# Fitting a minibinder to a lipocalin-like protein from Dyadobacter

A proline, flanked by threonines on a loop beside several strands, was the landmark of the binding site on this target, a lipocalin-like domain-containing protein from Dyadobacter. A helical minibinder of 72 residues was modelled against that surface. All structures and changes in binding described here were computed, and none was measured in the laboratory.

Target sequence: MKKTLFILTFLAFVQCRESRKVDPEPLPEIASIAGKWRVIAYSRASGDSLITDTVTTENAAFYVFRYDGVLVNENGYRPCCLPQNYFLNENFFEAKPLKPVESDPACQYVYCGGCPEMTLTTPTADNLLMETCKGTYTSLVREK

Starting binder: SEKEEAKRVIRKAIEEGDPAAVKIIFKVFGFYDEAEEVLEEALEKMPKDDPNYPDVEKVLEEVRKAKAEAQQ

Modelled complex:
């Protein structure tokens, strides 16, 4: 009886420890983009035209900006071909990990074109426009 | 407000000469009225001999066309 109660108390402490792993408040510089984002469209400029491919919810890719500004996919890996330094609403940010992060193992099969800059614009708190190469855009909405 | 924030971003994209970003904001995120308003403001303030004046006019025409098509 007493040993069983102690075990239940220990499990409660373990659950509290998992709660202590909750990320801190986002860095002020990137607080507007911190969280999970769902891709809704890809766009590219072609002369005077804008070519847009909408993405269905079933096929959506997800990105997370961590509290430290590190960009990861939904599995917590650095995505392929995306830089970790970016401009957020014209302000440069260098993402320095405050907790571990690894590259996605799938990246060994991916060839990257080498676009060095990423520009992020937030038309609203829940809309994100990402430009990764000049004239190549990803449109995202905040995942709630 | 959300409308005012979207207008600020649209104004900035116009200033930077980024017509693709303006088009995405109204076509993908749906800020047609905000884009139209800001583009009209820009043309009112812009000298008619500004080299960017025709590009801003073209984007305004696209916003109006997109609004008309969305109502069909």
């Amino acid at each position: 009886m007493k040993k069983t109660l102690f075990i239940l108390t220990f499990l409660a402490f373990v659950q509290c420890r998992e709660s202590r792993k909750v990320d801190p408040e986002p860095l002020p510089e990137i607080a507007s983009i911190a969280g999970k984002w769902r891709v809704i469209a890809y766009s590219r400029a072609s002369g005077d035209s804008l070519i847009t491919d909408t993405v269905t919810t079933e096929n959506a890719a997800f990105y997370v900006f961590r509290y430290d500004g590190v960009l990861v996919n939904e599995n917590g890996y650095r995505p392929c071909c995306l830089p970790q330094n970016y401009f957020l609403n014209e302000n440069f940010f260098e993402a320095k990990p405050l907790k571990p992060v690894e590259s996605d193992p799938a990246c060994q099969y991916v060839y990257c074109g080498g676009c060095p800059e990423m520009t992020l614009t937030t038309p609203t708190a829940d809309n994100l426009l990402m430009e990764t190469c000049k004239g190549t855009y990803t449109s995202l909405v905040r995942e709630k | 407000s959300e409308k005012e924030e979207a207008k600020r971003v649209i104004r900035k994209a116009i200033e930077e000469g980024d017509p693709a970003a303006v088009k995405i904001i109204f076509k993908v995120f749906g800020f047609y009225d905000e884009a139209e308003e800001v583009l009209e403001e820009a043309l009112e303030k812009m000298p008619k001999d500004d080299p960017n004046y025709p590009d801003v006019e073209k984007v305004l025409e696209e916003v109006r066309k997109a609004k008309a098509e969305a109502q069909q």

In the starting model, the binder's first helix ran along the target loop containing that proline, P123, and reached target E90. Its second helix lay across the strands, where binder I24 and F29 met a mixture of hydrophobic and small polar side chains. Each round mutated the best design so far and was judged against it.

## Round 1: A6Y/K23V/V28R

With A6Y/K23V/V28R, predicted binding deteriorated sharply, and the mutations were discarded. Binder A6, in helix 1, had made a backbone-to-backbone hydrogen bond with target P123. In helix 2, K23 had hydrogen-bonded to the backbone of target D48 and rested on L50, while V28 lay against target I40.

The variant could not be placed reliably, so its new contacts were unknown. A bulky ring near the loop, a lost hydrogen bond donor and a charge beside a hydrophobic residue were all possible causes.

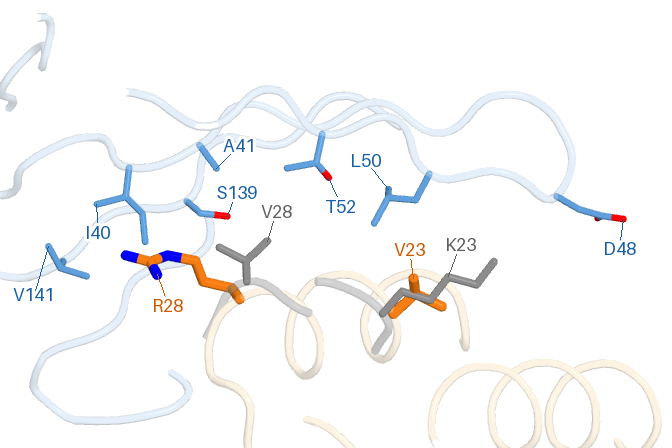
Binder mutations V28R and K23V, laid onto the earlier pose near target I40, D48 and L50, with old side chains in gray, new ones in orange and target residues in blue. In every panel, a dashed line is a polar contact in that particular model; some don't hold up in repeat predictions, and the text doesn't count them.

## Round 2: K23Y

K23Y lowered the predicted affinity and was not kept. Tyrosine still leaned on target L50, but the hydrogen bond to the D48 backbone disappeared. Lysine can offer both a hydrocarbon stem for packing and a flexible amino tip for hydrogen bonding, and the rigid ring apparently replaced only the first.

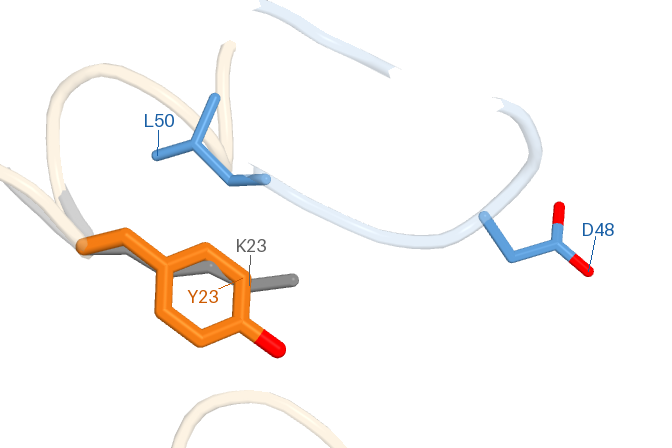
Binder mutation K23Y beside target D48 and L50.

## Round 3: V28I

With V28I in place, the binder was expected to bind about as well as before, and valine stayed. Isoleucine preserved the contact with target I40, as suited another branched hydrophobic residue. The binder's neighbouring F29 lost its own contact with I40, however, so the extra carbon may simply have redistributed the packing.

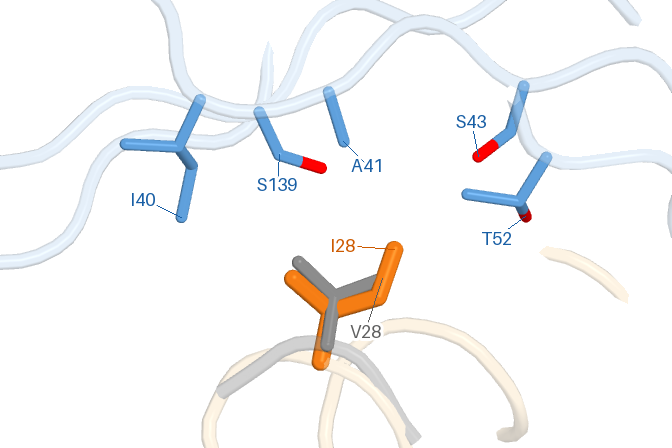
Binder mutation V28I near target I40, A41 and S139.

## Round 4: F29I

F29I made the binder's modelled hold on the target far looser and was rejected. From helix 2, F29 had touched target I40, P123, N127, L128 and S139, linking the strands to the proline loop. The isoleucine variant had no dependable bound arrangement. Since both residues are hydrophobic, the likely explanation lay in shape: a shorter, branched side chain could not cover the same surface as a broad aromatic ring.

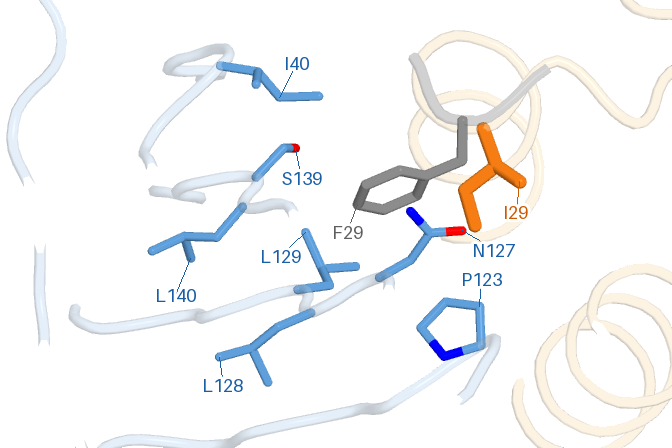
Binder mutation F29I, laid onto the earlier pose among target I40, P123, N127, L128 and S139.

## Round 5: V28K

After V28K, the binder was predicted to hold the target much more loosely than the best design so far, and the mutation was dropped. Valine had packed against target I40, whereas lysine left the binder's position uncertain. Burying a charged group against a hydrophobic surface costs its favourable contacts with water, which could explain why lysine failed where isoleucine was tolerated. Arginine may have posed the same problem in round 1.

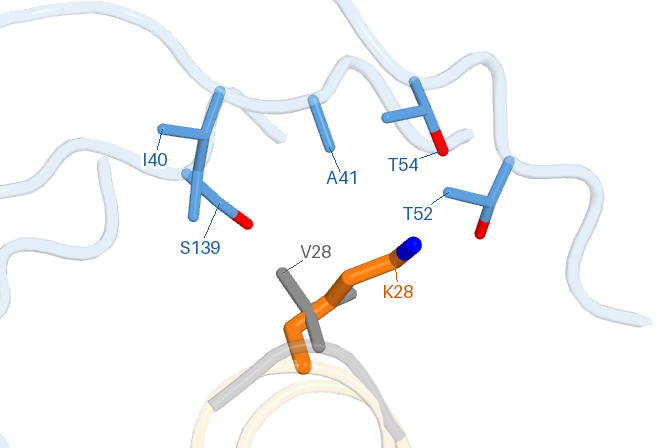
Binder mutation V28K near target I40, T52 and T54.

## Round 6: I24E/F29Y/K58E

Against the best design so far, I24E/F29Y/K58E was predicted to give a much poorer binder, and it was set aside. Binder I24 had nestled among target S43, L50, L129 and Y137, F29 had bridged strands and loop, and K58 in helix 4 had formed a salt bridge with target D48.

No trustworthy complex emerged. The mutations put a carboxylate in a largely hydrophobic patch, added a hydroxyl to a closely packed ring and reversed a complementary charge, but their separate costs could not be resolved.

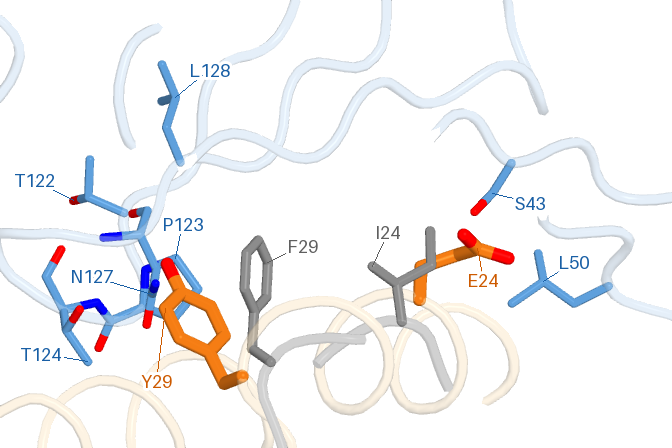
Binder mutations F29Y and I24E, laid onto the earlier pose near target S43, L50, P123 and N127.

## Round 7: E5Q

With E5Q, predicted binding improved, and the variant became the best design so far. Binder E5, in helix 1, had only grazed target P123. Glutamine hydrogen-bonded to the backbone of target T122 and packed against P123 and T124, while binder I25 also came into contact with P123.

Glutamine is nearly the same size as glutamate, but it is neutral and its amide can donate a hydrogen bond. Those properties probably let it settle against the loop.

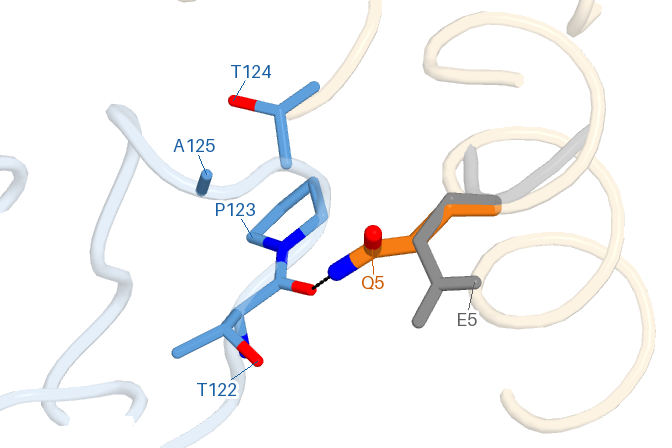
Binder mutation E5Q beside target T122, P123 and T124.

## Round 8: E16R

E16R raised the predicted affinity and was carried forward with E5Q. Binder E16, in helix 1, had placed a negative charge near target E90. Arginine only brushed E90 and T121 in this model, and binder V9 lost its contact with T121. With so little new packing, the gain most plausibly came from replacing repulsion with a favourable charge.

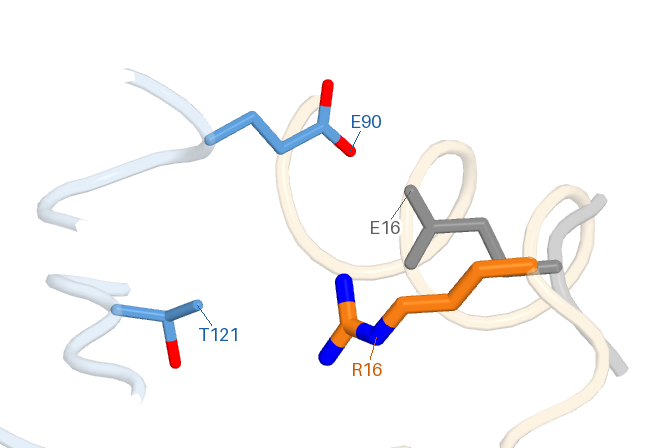
Binder mutation E16R near target E90 and T121.

## Round 9: R16M/K23E/V28N

With R16M/K23E/V28N in place, the binder was expected to bind less well, and none of the mutations was retained. Methionine remained at the fringe of target E90, without arginine's charge. E23 kept the contact with target L50 but lost the hydrogen bond to the D48 backbone, as tyrosine had. N28 left target I40 and instead touched and hydrogen-bonded to S139. That new bond evidently did not offset the combined losses.

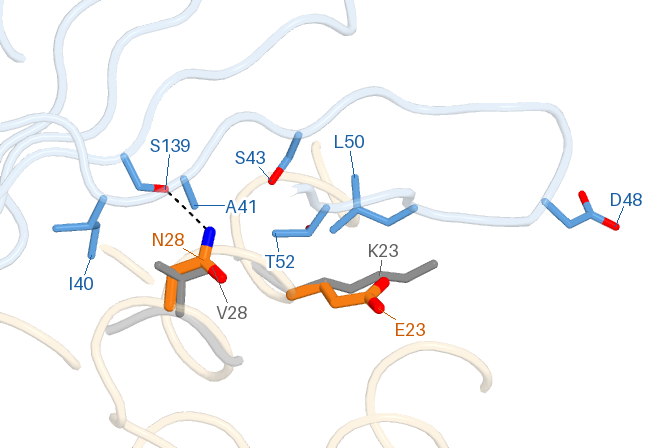
Binder mutations V28N and K23E near target I40, D48, L50 and S139.

## Round 10: K3R

K3R made the modelled hold neither tighter nor looser, so lysine remained. Neither residue at this position in helix 1 made a consistent contact with the target, and exchanging one positive side chain for another gave little reason for a difference.

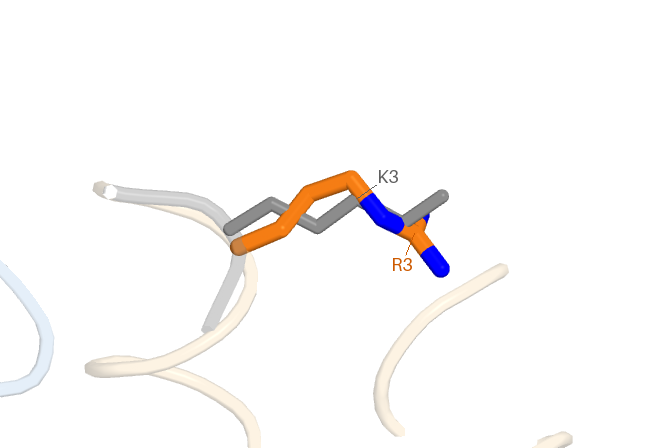
Binder mutation K3R, with no target residue close enough to be drawn.

## Round 11: K58R

After K58R, the binder was predicted to hold on about as tightly as before, and the mutation was not adopted. The salt bridge from binder K58 to target D48 gave way to a glancing contact. This suggested that the precise pairing mattered little, although arginine preserved the positive charge and so left its importance untested.

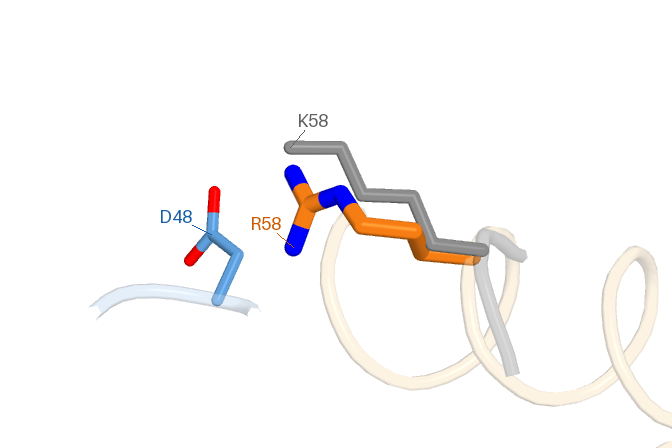
Binder mutation K58R beside target D48.

## Round 12: K12R/A20S/I24F

K12R/A20S/I24F was predicted to leave a far poorer binder than the best design so far and was discarded. Binder K12 had rested against target E90, A20 against Y137, and I24 among S43, L50, L129 and Y137. The variant's placement was too uncertain to reveal new contacts. Phenylalanine may have crowded the space that isoleucine filled, or serine may have suited the face of Y137 less well, but neither was tested alone.

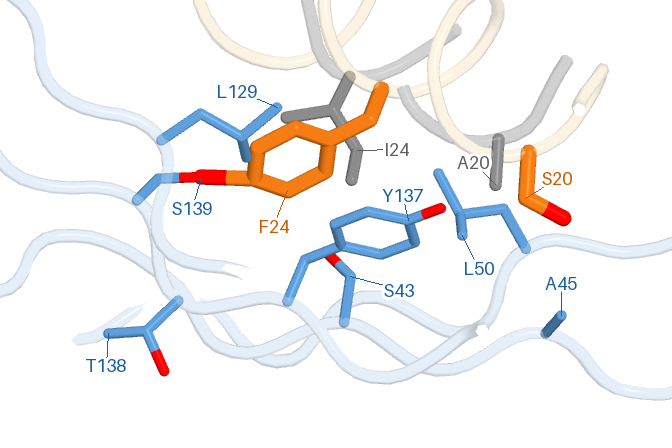
Binder mutations I24F and A20S near target S43, L50, L129 and Y137.

## Round 13: V9I/A20L/V28L

With V9I/A20L/V28L, predicted binding deteriorated greatly, and the design was abandoned. Binder I9 kept target P123 and added T121, and L20 reached beyond Y137 to A45 and L50. L28 shifted from target I40 to T52. Meanwhile, binder K23 lost its contact with L50, and I24 lost S43.

Every mutation enlarged a hydrophobic side chain. Together they may have displaced helix 2 from a close fit, gaining new contacts at the expense of established ones.

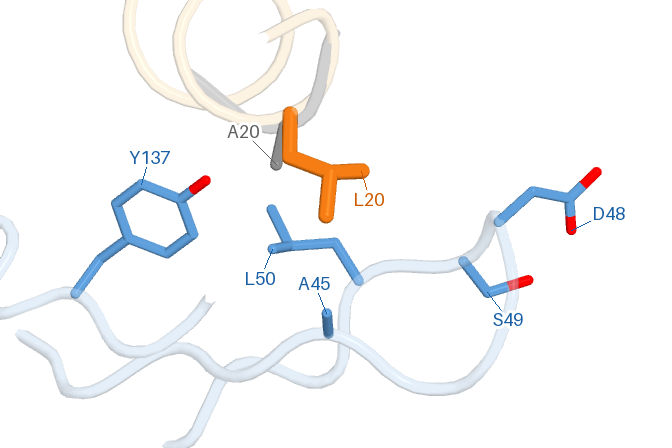
Binder mutation A20L among target A45, L50 and Y137.

## Round 14: P19F/F31L/E61A

P19F/F31L/E61A raised the predicted affinity, and all three mutations joined the best design so far. In the binder loop after helix 2, L31 packed against target T124 just as F31 had. Position 19 in helix 2 and position 61 in helix 4 had no persistent target contact before or after. The contacts therefore did not explain the gain, and no single mutation could be credited.

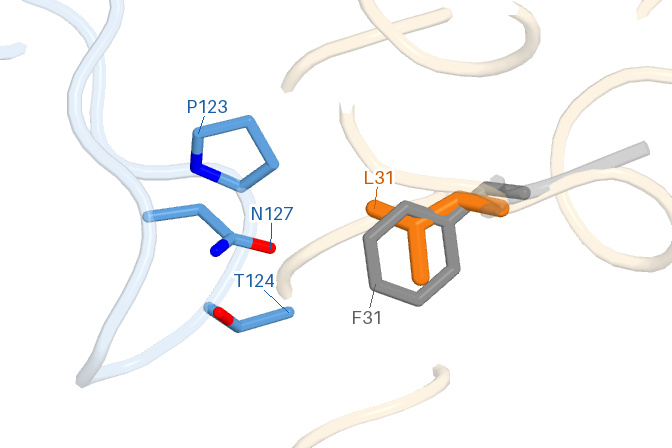
Binder mutation F31L near target P123, T124 and N127.

## Round 15: A6Y/D18N/L31Q

With A6Y/D18N/L31Q in place, the binder was expected to bind much worse, and the mutations were rejected. Y6 packed on target P123 and T124 and hydrogen-bonded to N127, but the backbone bond to P123 was gone. In the binder's loops, N18 kept the hydrogen bond to target Y137 while removing a negative charge near E131, and Q31 lost touch with T124.

Binder V9 regained target T121, but Q5 lost its bond to T122, and both I25 and F29 lost P123. The pattern suggested that the tyrosine had wedged the binder away from the loop, though the other mutations could have contributed.

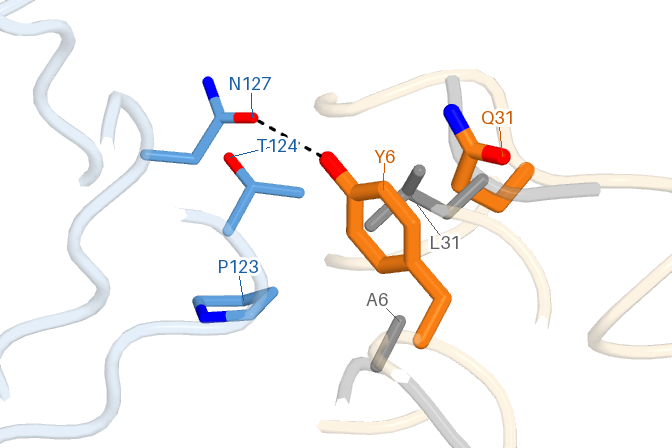
Binder mutations A6Y and L31Q near target P123, T124 and N127.

## Round 16: E2V/A6D/V28I

E2V/A6D/V28I loosened the modelled hold and was not kept. Binder V2 lost the contact that E2 had made with target T124, and D6 only skimmed P123 and T124, without the backbone bond. I28 touched target I40 and A41. Elsewhere, binder Q5 again lost its bond to T122, and K23 lost L50. Because V28I alone had been roughly neutral, the helix 1 mutations were the likelier cause.

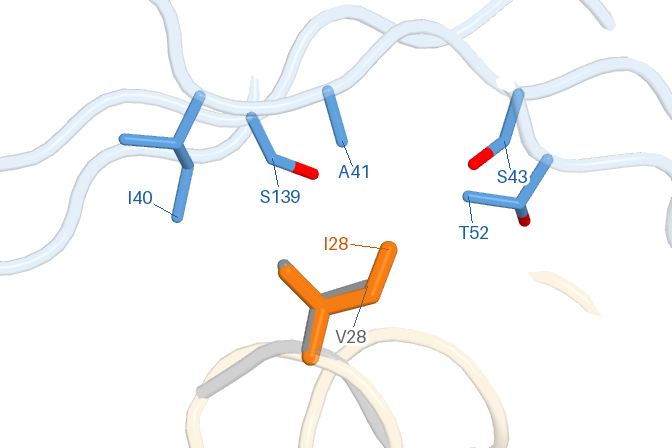
Binder mutation V28I near target I40 and A41.

## What the predictions favored

The best design overall came from round 14 and carried E5Q/E16R/P19F/F31L/E61A. Its interface was modelled with confidence, and its predicted binding was far better than that of the starting binder.

Final binder: SEKEQAKRVIRKAIERGDFAAVKIIFKVFGLYDEAEEVLEEALEKMPKDDPNYPDVEKVLAEVRKAKAEAQQ

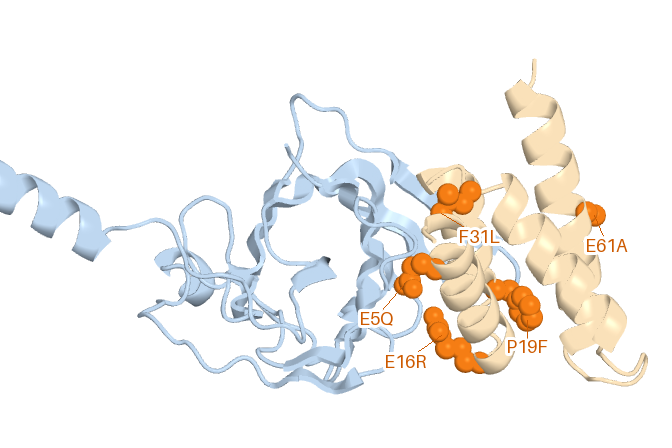
The final complex, with the target in pale blue, the binder in pale orange and the side chains that differ from the start as orange spheres.

Along the target's P123 loop, the predictions favored a close fit with backbone hydrogen bonds: a neutral amide at binder position 5, a small alanine at 6 and a hydrophobic residue at 31. Near target E90 they favored positive charge, and both K12 and R16 formed salt bridges with it in the final model. Lysine at binder position 23 suited target L50 and the D48 backbone together.

Across the strands, the preferred binder residues were phenylalanine at 29, valine or isoleucine at 28, and the original A20 and I24, although these last two were changed only in combinations. The changes to avoid were charge at 28, loss of the ring at 29, larger residues at 6 and added bulk at several packed positions at once. In these models, the target rewarded well-matched shape and charge more than additional contact.